The target was a YlxR domain-containing protein from Alphaproteobacteria, possibly a single domain of a longer chain. Its site was a largely helical surface interspersed with loops and short strands, and the binder was a 114-residue nanobody.

Target sequence: MSRDDAREDTTVRRCLASGERAEKETLVRFVLAPDGRVVPDLAERLPGRGAWVSAWREAVDQVVANGLFARGFKTRALADADLGDTVERLLATRVMDTLSLARRAGEAVTGYEKCRAMLARGDAVLLHARDGSMDGLKKLAGVAGEQAIRLFDSTELGAPFGRGEAVHVALTPGGLADRIKTECSRLAGFRSLAVGGKEGR

Starting binder sequence: QVQLVESGGGLVQAGGSLRLSCAASGSISSINAMGWYRQAPGKQRELVAAINKGGSKYYADSVKGRFTLSRDNAKNTVYLQMNSLKPEDTAVYYCNVIQYNPYWGQGTQVTVSS

Predicted structure:
């Protein structure tokens, strides 16, 4: 929407849904493909005019339902009704790819005892499967000193480790852990309702 | 663990205003987003408004322009200013920390009479 945000603050954009400014990391960028379809640009690398929407499924759904992409792009824009599902899937993939990088770098572990050991060293990030037991979560969260990220099923968490399932994942502090937190913050708006979260799609 | 305290509900005439508060306490170091939901009798809980640390906001169409959400980061408190209230806004209002807390508080009742 506002091109002039770059002159005042390159990290802030205006949300098409709310009309309010926010940090880019809390928004999702969209562009028009050559055929006029609206596509997400999560890496912010696609050419063309960008439209920015708060990283909330409800905000994306609102923009689609109210035809606001056409206003943001100042031309006809074709957005699928399930665009929010597409954003959720792409964000989840980005998190899993980053987790795979962290595992290969020796910065992520799975398994209760390995996670406990890493958390005891301090400042580690804990991911806990949504379908995992709350007892295990409580024990590890007590060692971690902060809340676990609960956005993925155990099958999703297992994949980066070559396992069918994983209930606990811990990451050492660092750049990859920070990326996981940032990406999970956006993904949470597409998976999380506070009553155990919106069911994954 | 994050503990959430809602306040500010009550009975108000149509056209009136209320301000809801949601204060988070406990282990709050990783709170990225807080928001308000509401549930009327026989209805599903719906997200009314939400805000994250970076200022990204959401408002449901039914409240846009009438409700204003703000956040006081120093107090880890989110406020929902509700103006021009309608009987359709009658519900129990709940706040929650979106990504990290599966538990709901008791909520605060808002009743708008005609």
């Amino acid at each position: 929407m506002s091109r002039d945000d770059a002159r005042e603050d390159t990290t802030v954009r205006r949300c098409l849904a709310s009309g309010e400014r926010a940090e880019k990391e809390t928004l999702v960028r969209f562009v028009l493909a050559p055929d006029g379809r609206v596509v997400p640009d999560l890496a912010e690398r696609l050419p063309g005019r960008g439209a920015w929407v708060s990283a909330w499924r409800e905000a994306v759904d609102q923009v689609v339902a109210n035809g606001l992409f056409a206003r943001g792009f100042k031309t006809r824009a074709l957005a699928d009704a399930d665009l929010g599902d597409t954003v959720e899937r792409l964000l989840a993939t980005r998190v899993m790819d980053t987790l795979s990088l962290a595992r290969r770098a020796g910065e992520a572990v799975t398994g209760y005892e390995k996670c406990r050991a890493m958390l005891a060293r301090g400042d580690a990030v804990l991911l806990h499967a949504r379908d995992g037991s709350m007892d295990g979560l409580k024990k590890l969260a007590g060692v971690a000193g902060e809340q676990a990220i609960r956005l993925f099923d155990s099958t999703e968490l297992g994949a980066p480790f070559g396992r069918g399932e994983a209930v606990h994942v811990a990451l050492t502090p660092g750049g990859l852990a920070d990326r996981i937190k940032t990406e999970c913050s956006r993904l949470a708006g597409f998976r999380s309702l506070a009553v155990g979260g919106k069911e994954g799609r | 663990q994050v503990q959430l305290v809602e306040s500010g509900g009550g009975l108000v005439q149509a056209g009136g205003s209320l301000r809801l508060s949601c204060a988070a306490s406990g282990s709050i170091s990783s709170i990225n987003a807080m928001g308000w939901y509401r549930q009327a009798p026989g209805k599903q809980r719906e997200l009314v408004a939400a805000i994250n640390k970076g200022g990204s906001k959401y408002y449901a169409d039914s409240v846009k322009g009438r409700f204003t959400l703000s956040r006081d980061n120093a107090k880890n408190t989110v406020y929902l200013q509700m103006n021009s209230l309608k009987p359709e806004d009658t519900a129990v209002y709940y706040c929650n920390v979106i990504q990290y807390n599966p538990y709901w508080g008791q909520g605060t009742q808002v009743t708008v009479s005609s």

Residues are numbered sequentially along each chain, not by an antibody scheme. All structures and binding effects here are computed estimates that only experiments could confirm.

In the starting model, binder A33, A50, Y58 and I98 gathered around target W56. The CDR2 loop also reached target E20, T26, S54 and Q62, while CDR3 lay against target Q147, I149 and A188. Each candidate was built from the working design, the best so far, and compared with it. Mutations always refer to the binder.

## Candidate 1: S56I, N96D

S56I in CDR2 and N96D in CDR3 were expected to lower affinity sharply, and no reliable complex could be modelled. Binder S56 had nestled against target T26, hydrogen bonding to its backbone and to target S54. Isoleucine is bulkier and has no hydroxyl, a plausible cause of the loss. Binder N96 had no stable contact, although its new charge may also have mattered. Neither mutation was kept.

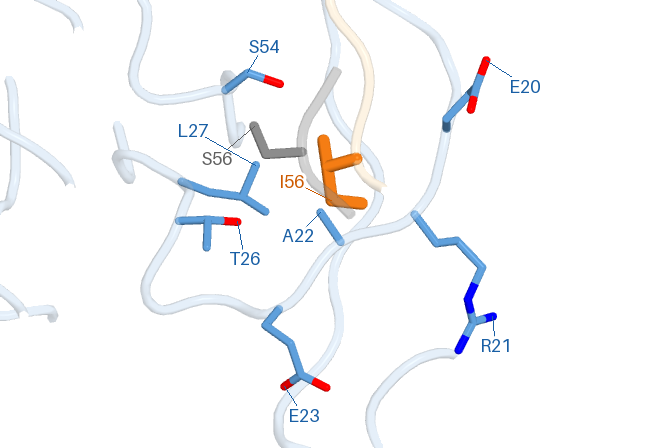
S56I laid onto the earlier pose near target T26 and S54, with the old side chain gray, the new one orange and target residues blue. Dashes in these pictures mark polar contacts in a single prediction; a bond that most other predictions lack is treated as absent in the text.

## Candidate 2: Y100W, P102N

Predicted affinity after Y100W and P102N, both in CDR3, stood above that of the working design. Tyrosine 100 had packed on target Q147 and I149, whereas tryptophan covered A148 and I149, a nonpolar patch that may suit its larger ring. Position 102 only grazed the target in either form, and binder Q1 gained a backbone hydrogen bond to target E146. Both mutations were carried forward.

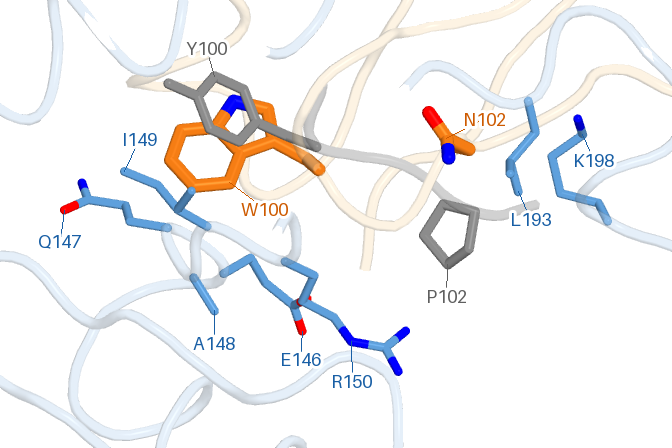
Y100W and P102N with target E146 to R150, L193 and K198.

## Candidate 3: S30P, G54A

The variant with S30P in CDR1 and G54A in CDR2 was predicted to bind far less tightly than the working design. Proline packed on target K181 where serine had brushed Q147, and alanine, like glycine, made only glancing contacts around target T26. The pose shifted, and binder S56 lost its hydrogen bond to the T26 backbone. Both mutations restrict backbone freedom, which may have unsettled the loops. They were dropped.

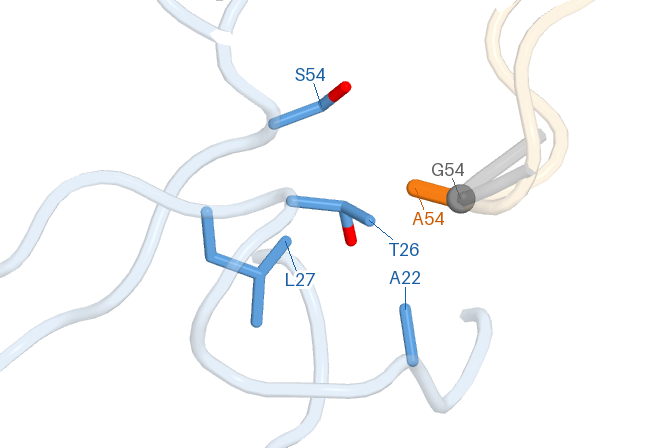
G54A near target A22, T26, L27 and S54, with the old binder laid onto the new pose.

## Candidate 4: A33I, K53S

A33I in CDR1 and K53S in CDR2 greatly boosted predicted affinity. Alanine 33 had touched only target W56, while isoleucine also reached A188 and L193, probably filling a hydrophobic gap. Serine 53 lightly met target S185, where lysine had held no steady contact. The pose shifted, and binder I28 and S30 gained hydrogen bonds to target Q147. The pair entered the working design, their separate contributions unresolved.

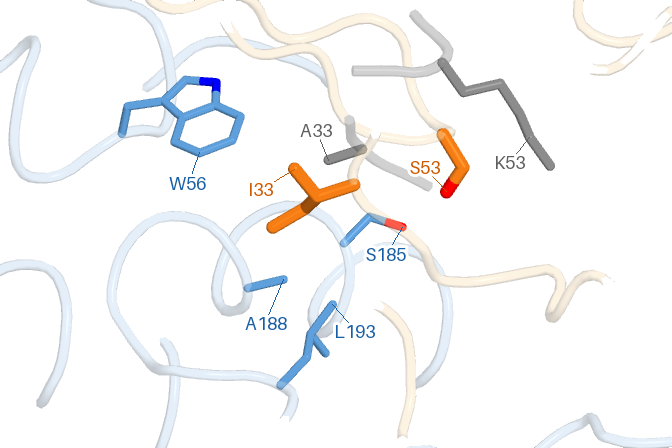
A33I and K53S with target W56, S185, A188 and L193.

## Candidate 5: S27R, K57N

Under S27R in CDR1 and K57N in CDR2, computed affinity moved steeply downward. Arginine 27 traded serine's packing on target E146 for a hydrogen bond to the A141 backbone. Asparagine 57 replaced the salt bridge to target E20 with a neutral hydrogen bond. Binder I28, S56 and W100 also lost hydrogen bonds, so the cost may have been spread across the interface. Neither mutation was retained.

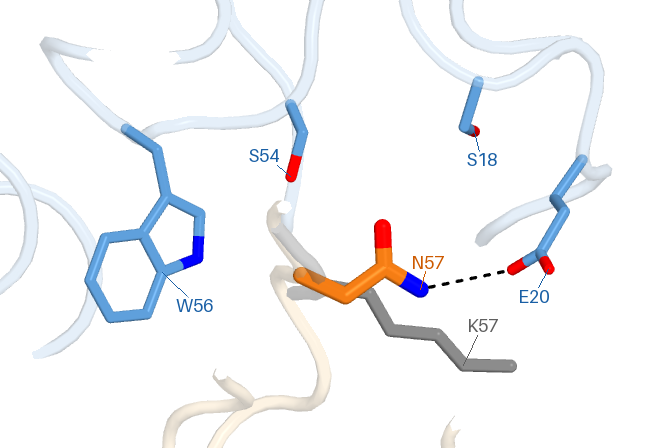
K57N with target S18, E20, S54 and W56.

## Candidate 6: S27A, S53T, S56T, K57N

S27A in CDR1, with S53T, S56T and K57N in CDR2, was expected to reduce affinity substantially. The binder adopted a different pose, with alanine 27 on target Q147, threonine 53 skimming T26 and asparagine 57 out of steady contact. Threonine 56 made none of serine's hydrogen bonds to target T26, A55 and W56. Its extra methyl group may have crowded the spot, though any of the mutations could have contributed. The working design stayed unchanged.

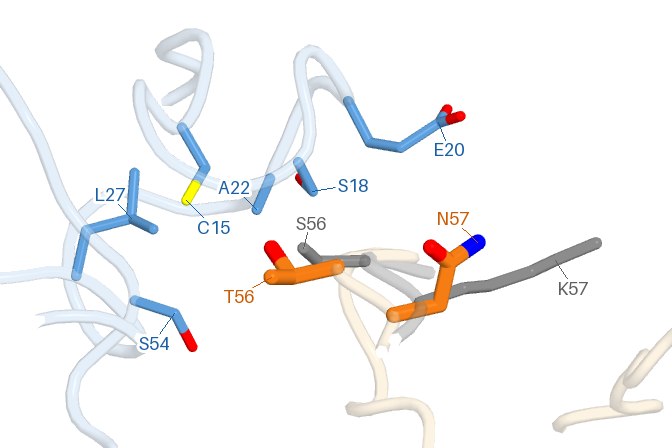
S56T and K57N near target S18, E20 and S54, with the old binder laid onto the new pose.

## Candidate 7: I51L, Y58L

Modelled affinity after I51L and Y58L in CDR2 stood about level with that of the working design. Position 51 remained at the fringe of target W56. Leucine 58 preserved tyrosine's packing on target W56, E58 and A59 but missed Q62, suggesting that an aromatic ring was not essential. The salt bridge from binder K57 to target E20 also disappeared without an evident net cost. The mutations were not adopted.

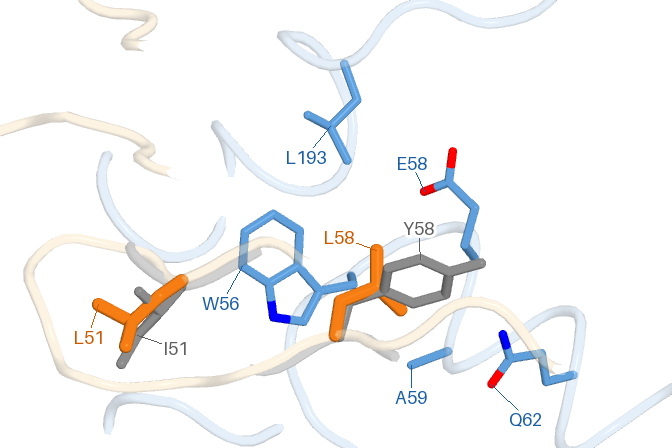
Y58L and I51L with target W56, E58, A59 and Q62.

## Candidate 8: S29V, I31M, Q99K, N101Y

Combining S29V and I31M in CDR1 with Q99K and N101Y in CDR3 gave much weaker predicted binding. Isoleucine 31 had packed on target I149, K181 and S185, but methionine found no stable contact. Valine 29 and tyrosine 101 lost their predecessors' light contacts, and lysine 99 only brushed target E146 and Q147. As the pose shifted, binder I28 and S30 lost backbone hydrogen bonds to Q147, so a loosened CDR1 may explain the drop. All were discarded.

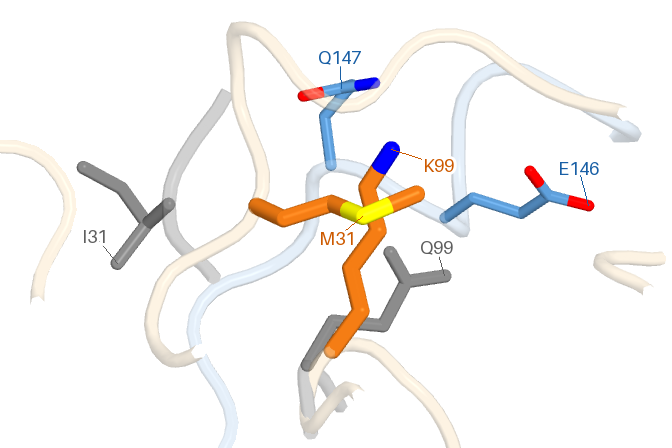
I31M and Q99K near target E146 and Q147, with the old binder laid onto the new pose.

## Candidate 9: A50Y, W100Y

A50Y in CDR2 and W100Y in CDR3 compromised predicted affinity. Tyrosine 50 stayed on target W56 and added contacts with E199 and R201, but binder I33 lost its packing on target A188. Tyrosine 100 hydrogen bonded to target R150 while giving up tryptophan's contacts with L137, K138, A141 and A148. The new polar contacts apparently did not repay the lost packing, and neither mutation was kept.

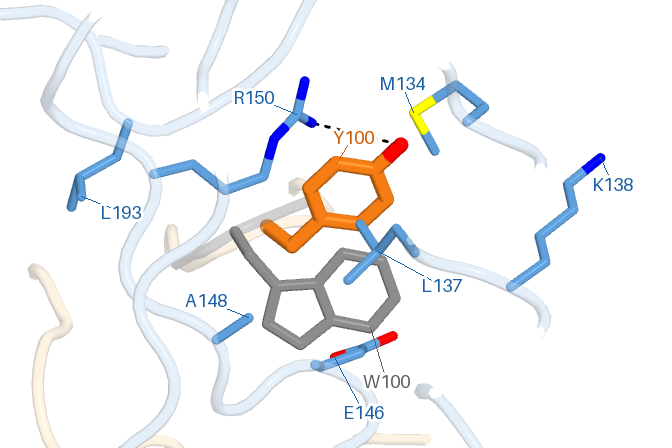
W100Y with target M134, L137, K138, E146, A148 and R150.

## Candidate 10: N32L, G54L, K57I, N101E

Under N32L in CDR1, G54L and K57I in CDR2, and N101E in CDR3, computed affinity moved upward. Positions 32, 54 and 101 had hardly touched the target. Now leucine 32 packed on target L151 and A188, leucine 54 on E25, T26, T182 and S185, and glutamate 101 on M134. Isoleucine 57 gave up the salt bridge to target E20.

The pose shifted, letting binder S53 hydrogen bond to target S185 while CDR1 lost backbone bonds to Q147. Added packing plausibly outweighed these losses, and the whole set was carried forward.

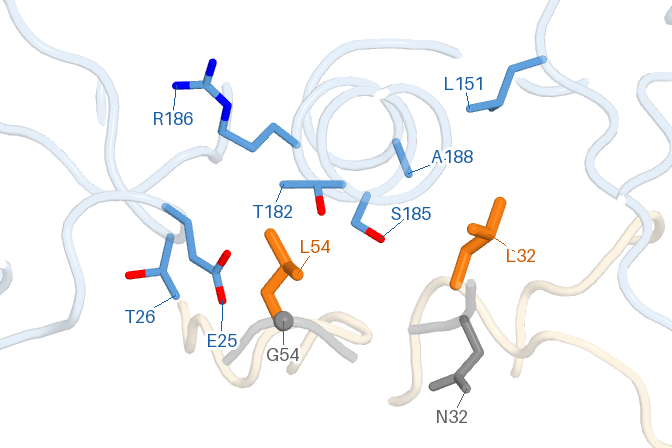
G54L and N32L with target E25, T26, L151, T182, S185 and A188.

## Candidate 11: Y58N, I98A

Y58N in CDR2 and I98A in CDR3 were expected to lower affinity considerably. Asparagine 58 still touched target W56 and hydrogen bonded to E58, but lacked tyrosine's packing on E58, A59 and Q62. Alanine 98 no longer reached target L193 and R201, and binder L32 came away from target L151 and A188. The smaller side chains probably left the interface underpacked. Both were set aside.

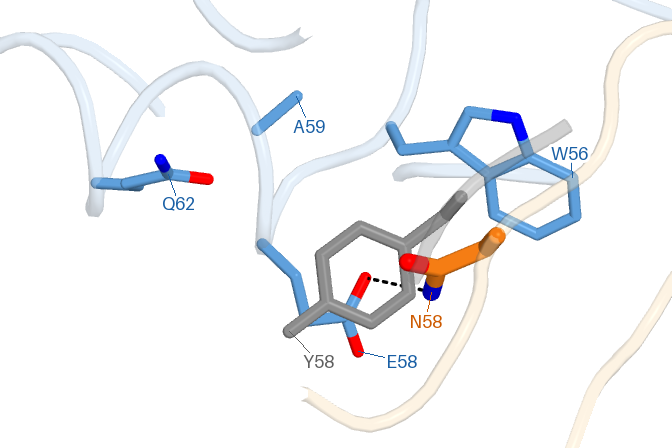
Y58N with target W56, E58, A59 and Q62.

## Candidate 12: S56T, I57L

Predicted affinity after S56T and I57L in CDR2 fell far below that of the working design, with no dependable pose. Binder I57 had made only marginal contact, whereas S56 had hydrogen bonded to target T26 and W56. Threonine retains a hydroxyl, so its branched shape is the likelier problem, though the mutations were not separated. Neither was kept.

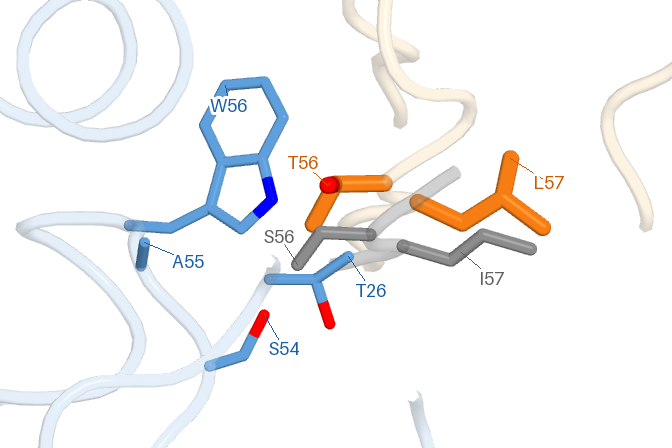
S56T and I57L with target T26, S54, A55 and W56.

## Candidate 13: I28R, S56Y

The variant carrying I28R in CDR1 and S56Y in CDR2 was predicted to bind far less tightly, and its placement was uncertain. Binder I28 had only skimmed target E146, so the contacts say little about arginine there. Tyrosine 56 was probably too large for the space serine occupied between target T26 and W56. The working design was retained.

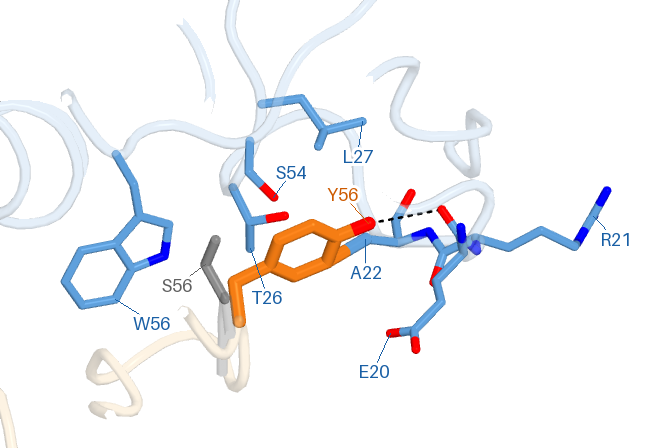
S56Y with target A22, T26, S54 and W56.

## Candidate 14: I33W, N52L

I33W in CDR1 and N52L in CDR2 severely compromised predicted affinity, leaving no trustworthy pose. Binder I33 had fitted against target W56 and A188, a space tryptophan may overfill. Binder N52 had packed on target W56 and hydrogen bonded to the S185 backbone, a bond that leucine's side chain cannot make. Both mutations were dropped.

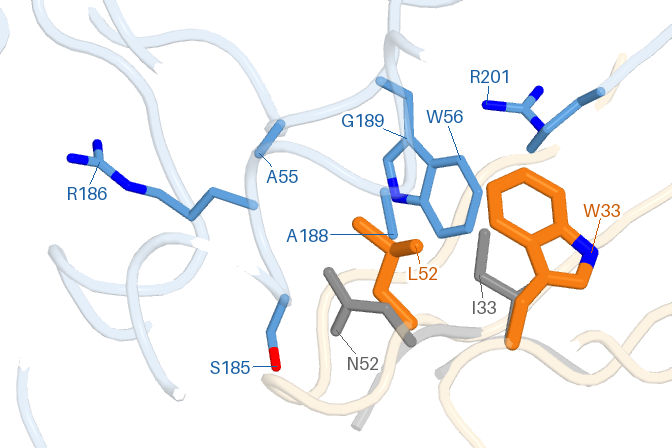
I33W and N52L laid onto the earlier pose near target W56, S185 and A188.

## Candidate 15: S30Y, Y58H

Under S30Y in CDR1 and Y58H in CDR2, computed affinity scarcely moved. Tyrosine 30 exchanged a backbone hydrogen bond with target E146 for packing on I149 and K181 and a hydrogen bond to S185. Histidine 58, like leucine earlier, held target W56, E58 and A59 but lost Q62. Gains and losses may have balanced, and the mutations were not adopted.

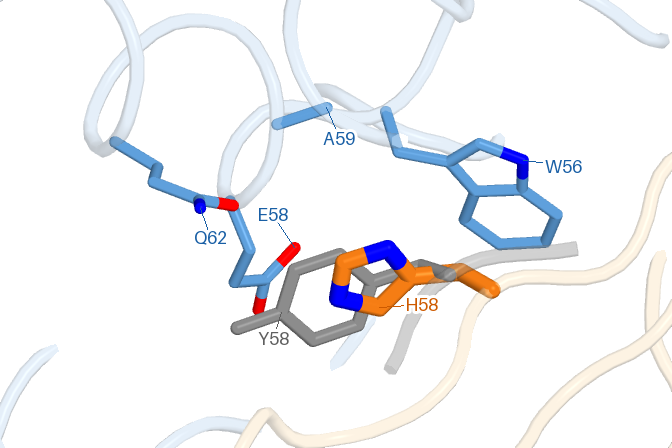
Y58H with target W56, E58, A59 and Q62.

## Candidate 16: S29T, N52Q, S56Q, I57K

S29T in CDR1, with N52Q, S56Q and I57K in CDR2, was expected to lower affinity sharply, and no convincing complex emerged. Binder S29 had hydrogen bonded to the backbone of target E146 and A148, N52 to that of S185, and S56 to that of T26. The replacements remained polar but were larger, which may have spoiled this close geometry. Lysine 57 restored the starting residue at a position with little remaining contact. None was kept.

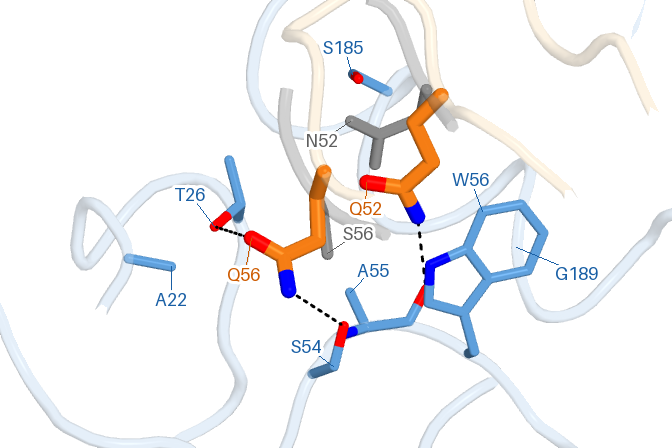
S56Q and N52Q with target T26, W56 and S185.

## Candidate 17: I28A, N102D

Modelled affinity after I28A in CDR1 and N102D in CDR3 stood far below that of the working design. Both original residues had been peripheral. In a shifted pose, alanine 28 packed on target L137 and formed a backbone hydrogen bond with A148, while aspartate 102 grazed K198. Binder S29 lost its bonds to target E146 and A148, but the contacts do not fully explain so large a drop. Both were discarded.

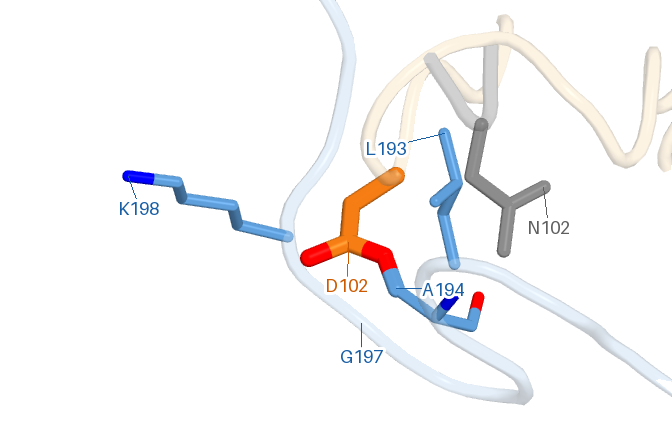
N102D near target L193, A194 and K198, with the old binder laid onto the new pose.

## Candidate 18: L32F, A50D, E101G, N102F

With L32F in CDR1, A50D in CDR2, and E101G and N102F in CDR3, predicted binding was much weaker and no pose was reliable. Aspartate 50 would put a charge against target W56, and phenylalanine 32 might crowd target L151 and A188. Glycine 101 removed the side chain that had packed on target M134, while position 102 had been marginal. No single cause could be assigned, and none of the mutations was kept.

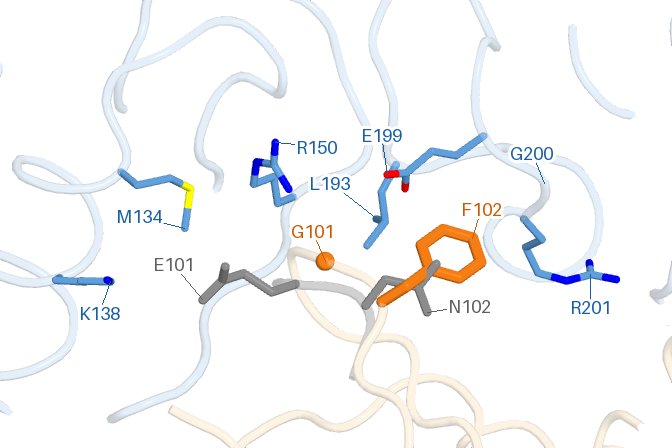
N102F and E101G laid onto the earlier pose near target M134, L193 and R201.

## The resulting design

Candidate 10 was the best overall, with a confidently modelled interface and predicted affinity far above that of the starting binder. It carried N32L, A33I, K53S, G54L, K57I, Y100W, N101E and P102N.

Final binder sequence: QVQLVESGGGLVQAGGSLRLSCAASGSISSILIMGWYRQAPGKQRELVAAINSLGSIYYADSVKGRFTLSRDNAKNTVYLQMNSLKPEDTAVYYCNVIQWENYWGQGTQVTVSS

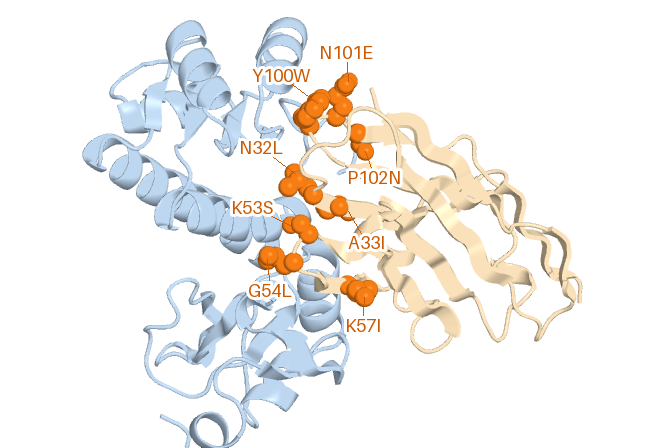
The final complex, with the target pale blue, the binder pale orange and side chains that differ from the start as orange spheres.

## What the predictions favor

Because mutations were always tried in groups, preferences at single positions are inferences. The predictions favor medium-sized hydrophobic side chains around target W56, L151, A188 and L193, supplied by binder L32, I33 and I98, with a small alanine at 50. They also favor leucine at binder 54 against target T26 and T182, and tryptophan at 100 across target L137, A141 and A148. Binder 58 appears to need a side chain that covers target W56, E58 and A59, as tyrosine, leucine and histidine did.

Compact polar residues are favored where the binder meets the target's backbone: S29 at target E146 and A148, N52 at target S185, and above all S56 at target T26. Every candidate that replaced binder S56 was predicted to be far worse, even with threonine. Binder Y59, D61 and K64 supplied further hydrogen bonds to target Q62, whereas the salt bridge to target E20 appeared dispensable.

The predictions argue against enlarging binder 56, placing bulky aromatics at 32 or 33, putting bulk or charge at 50, and trimming away the packing at 58, 98 or 100.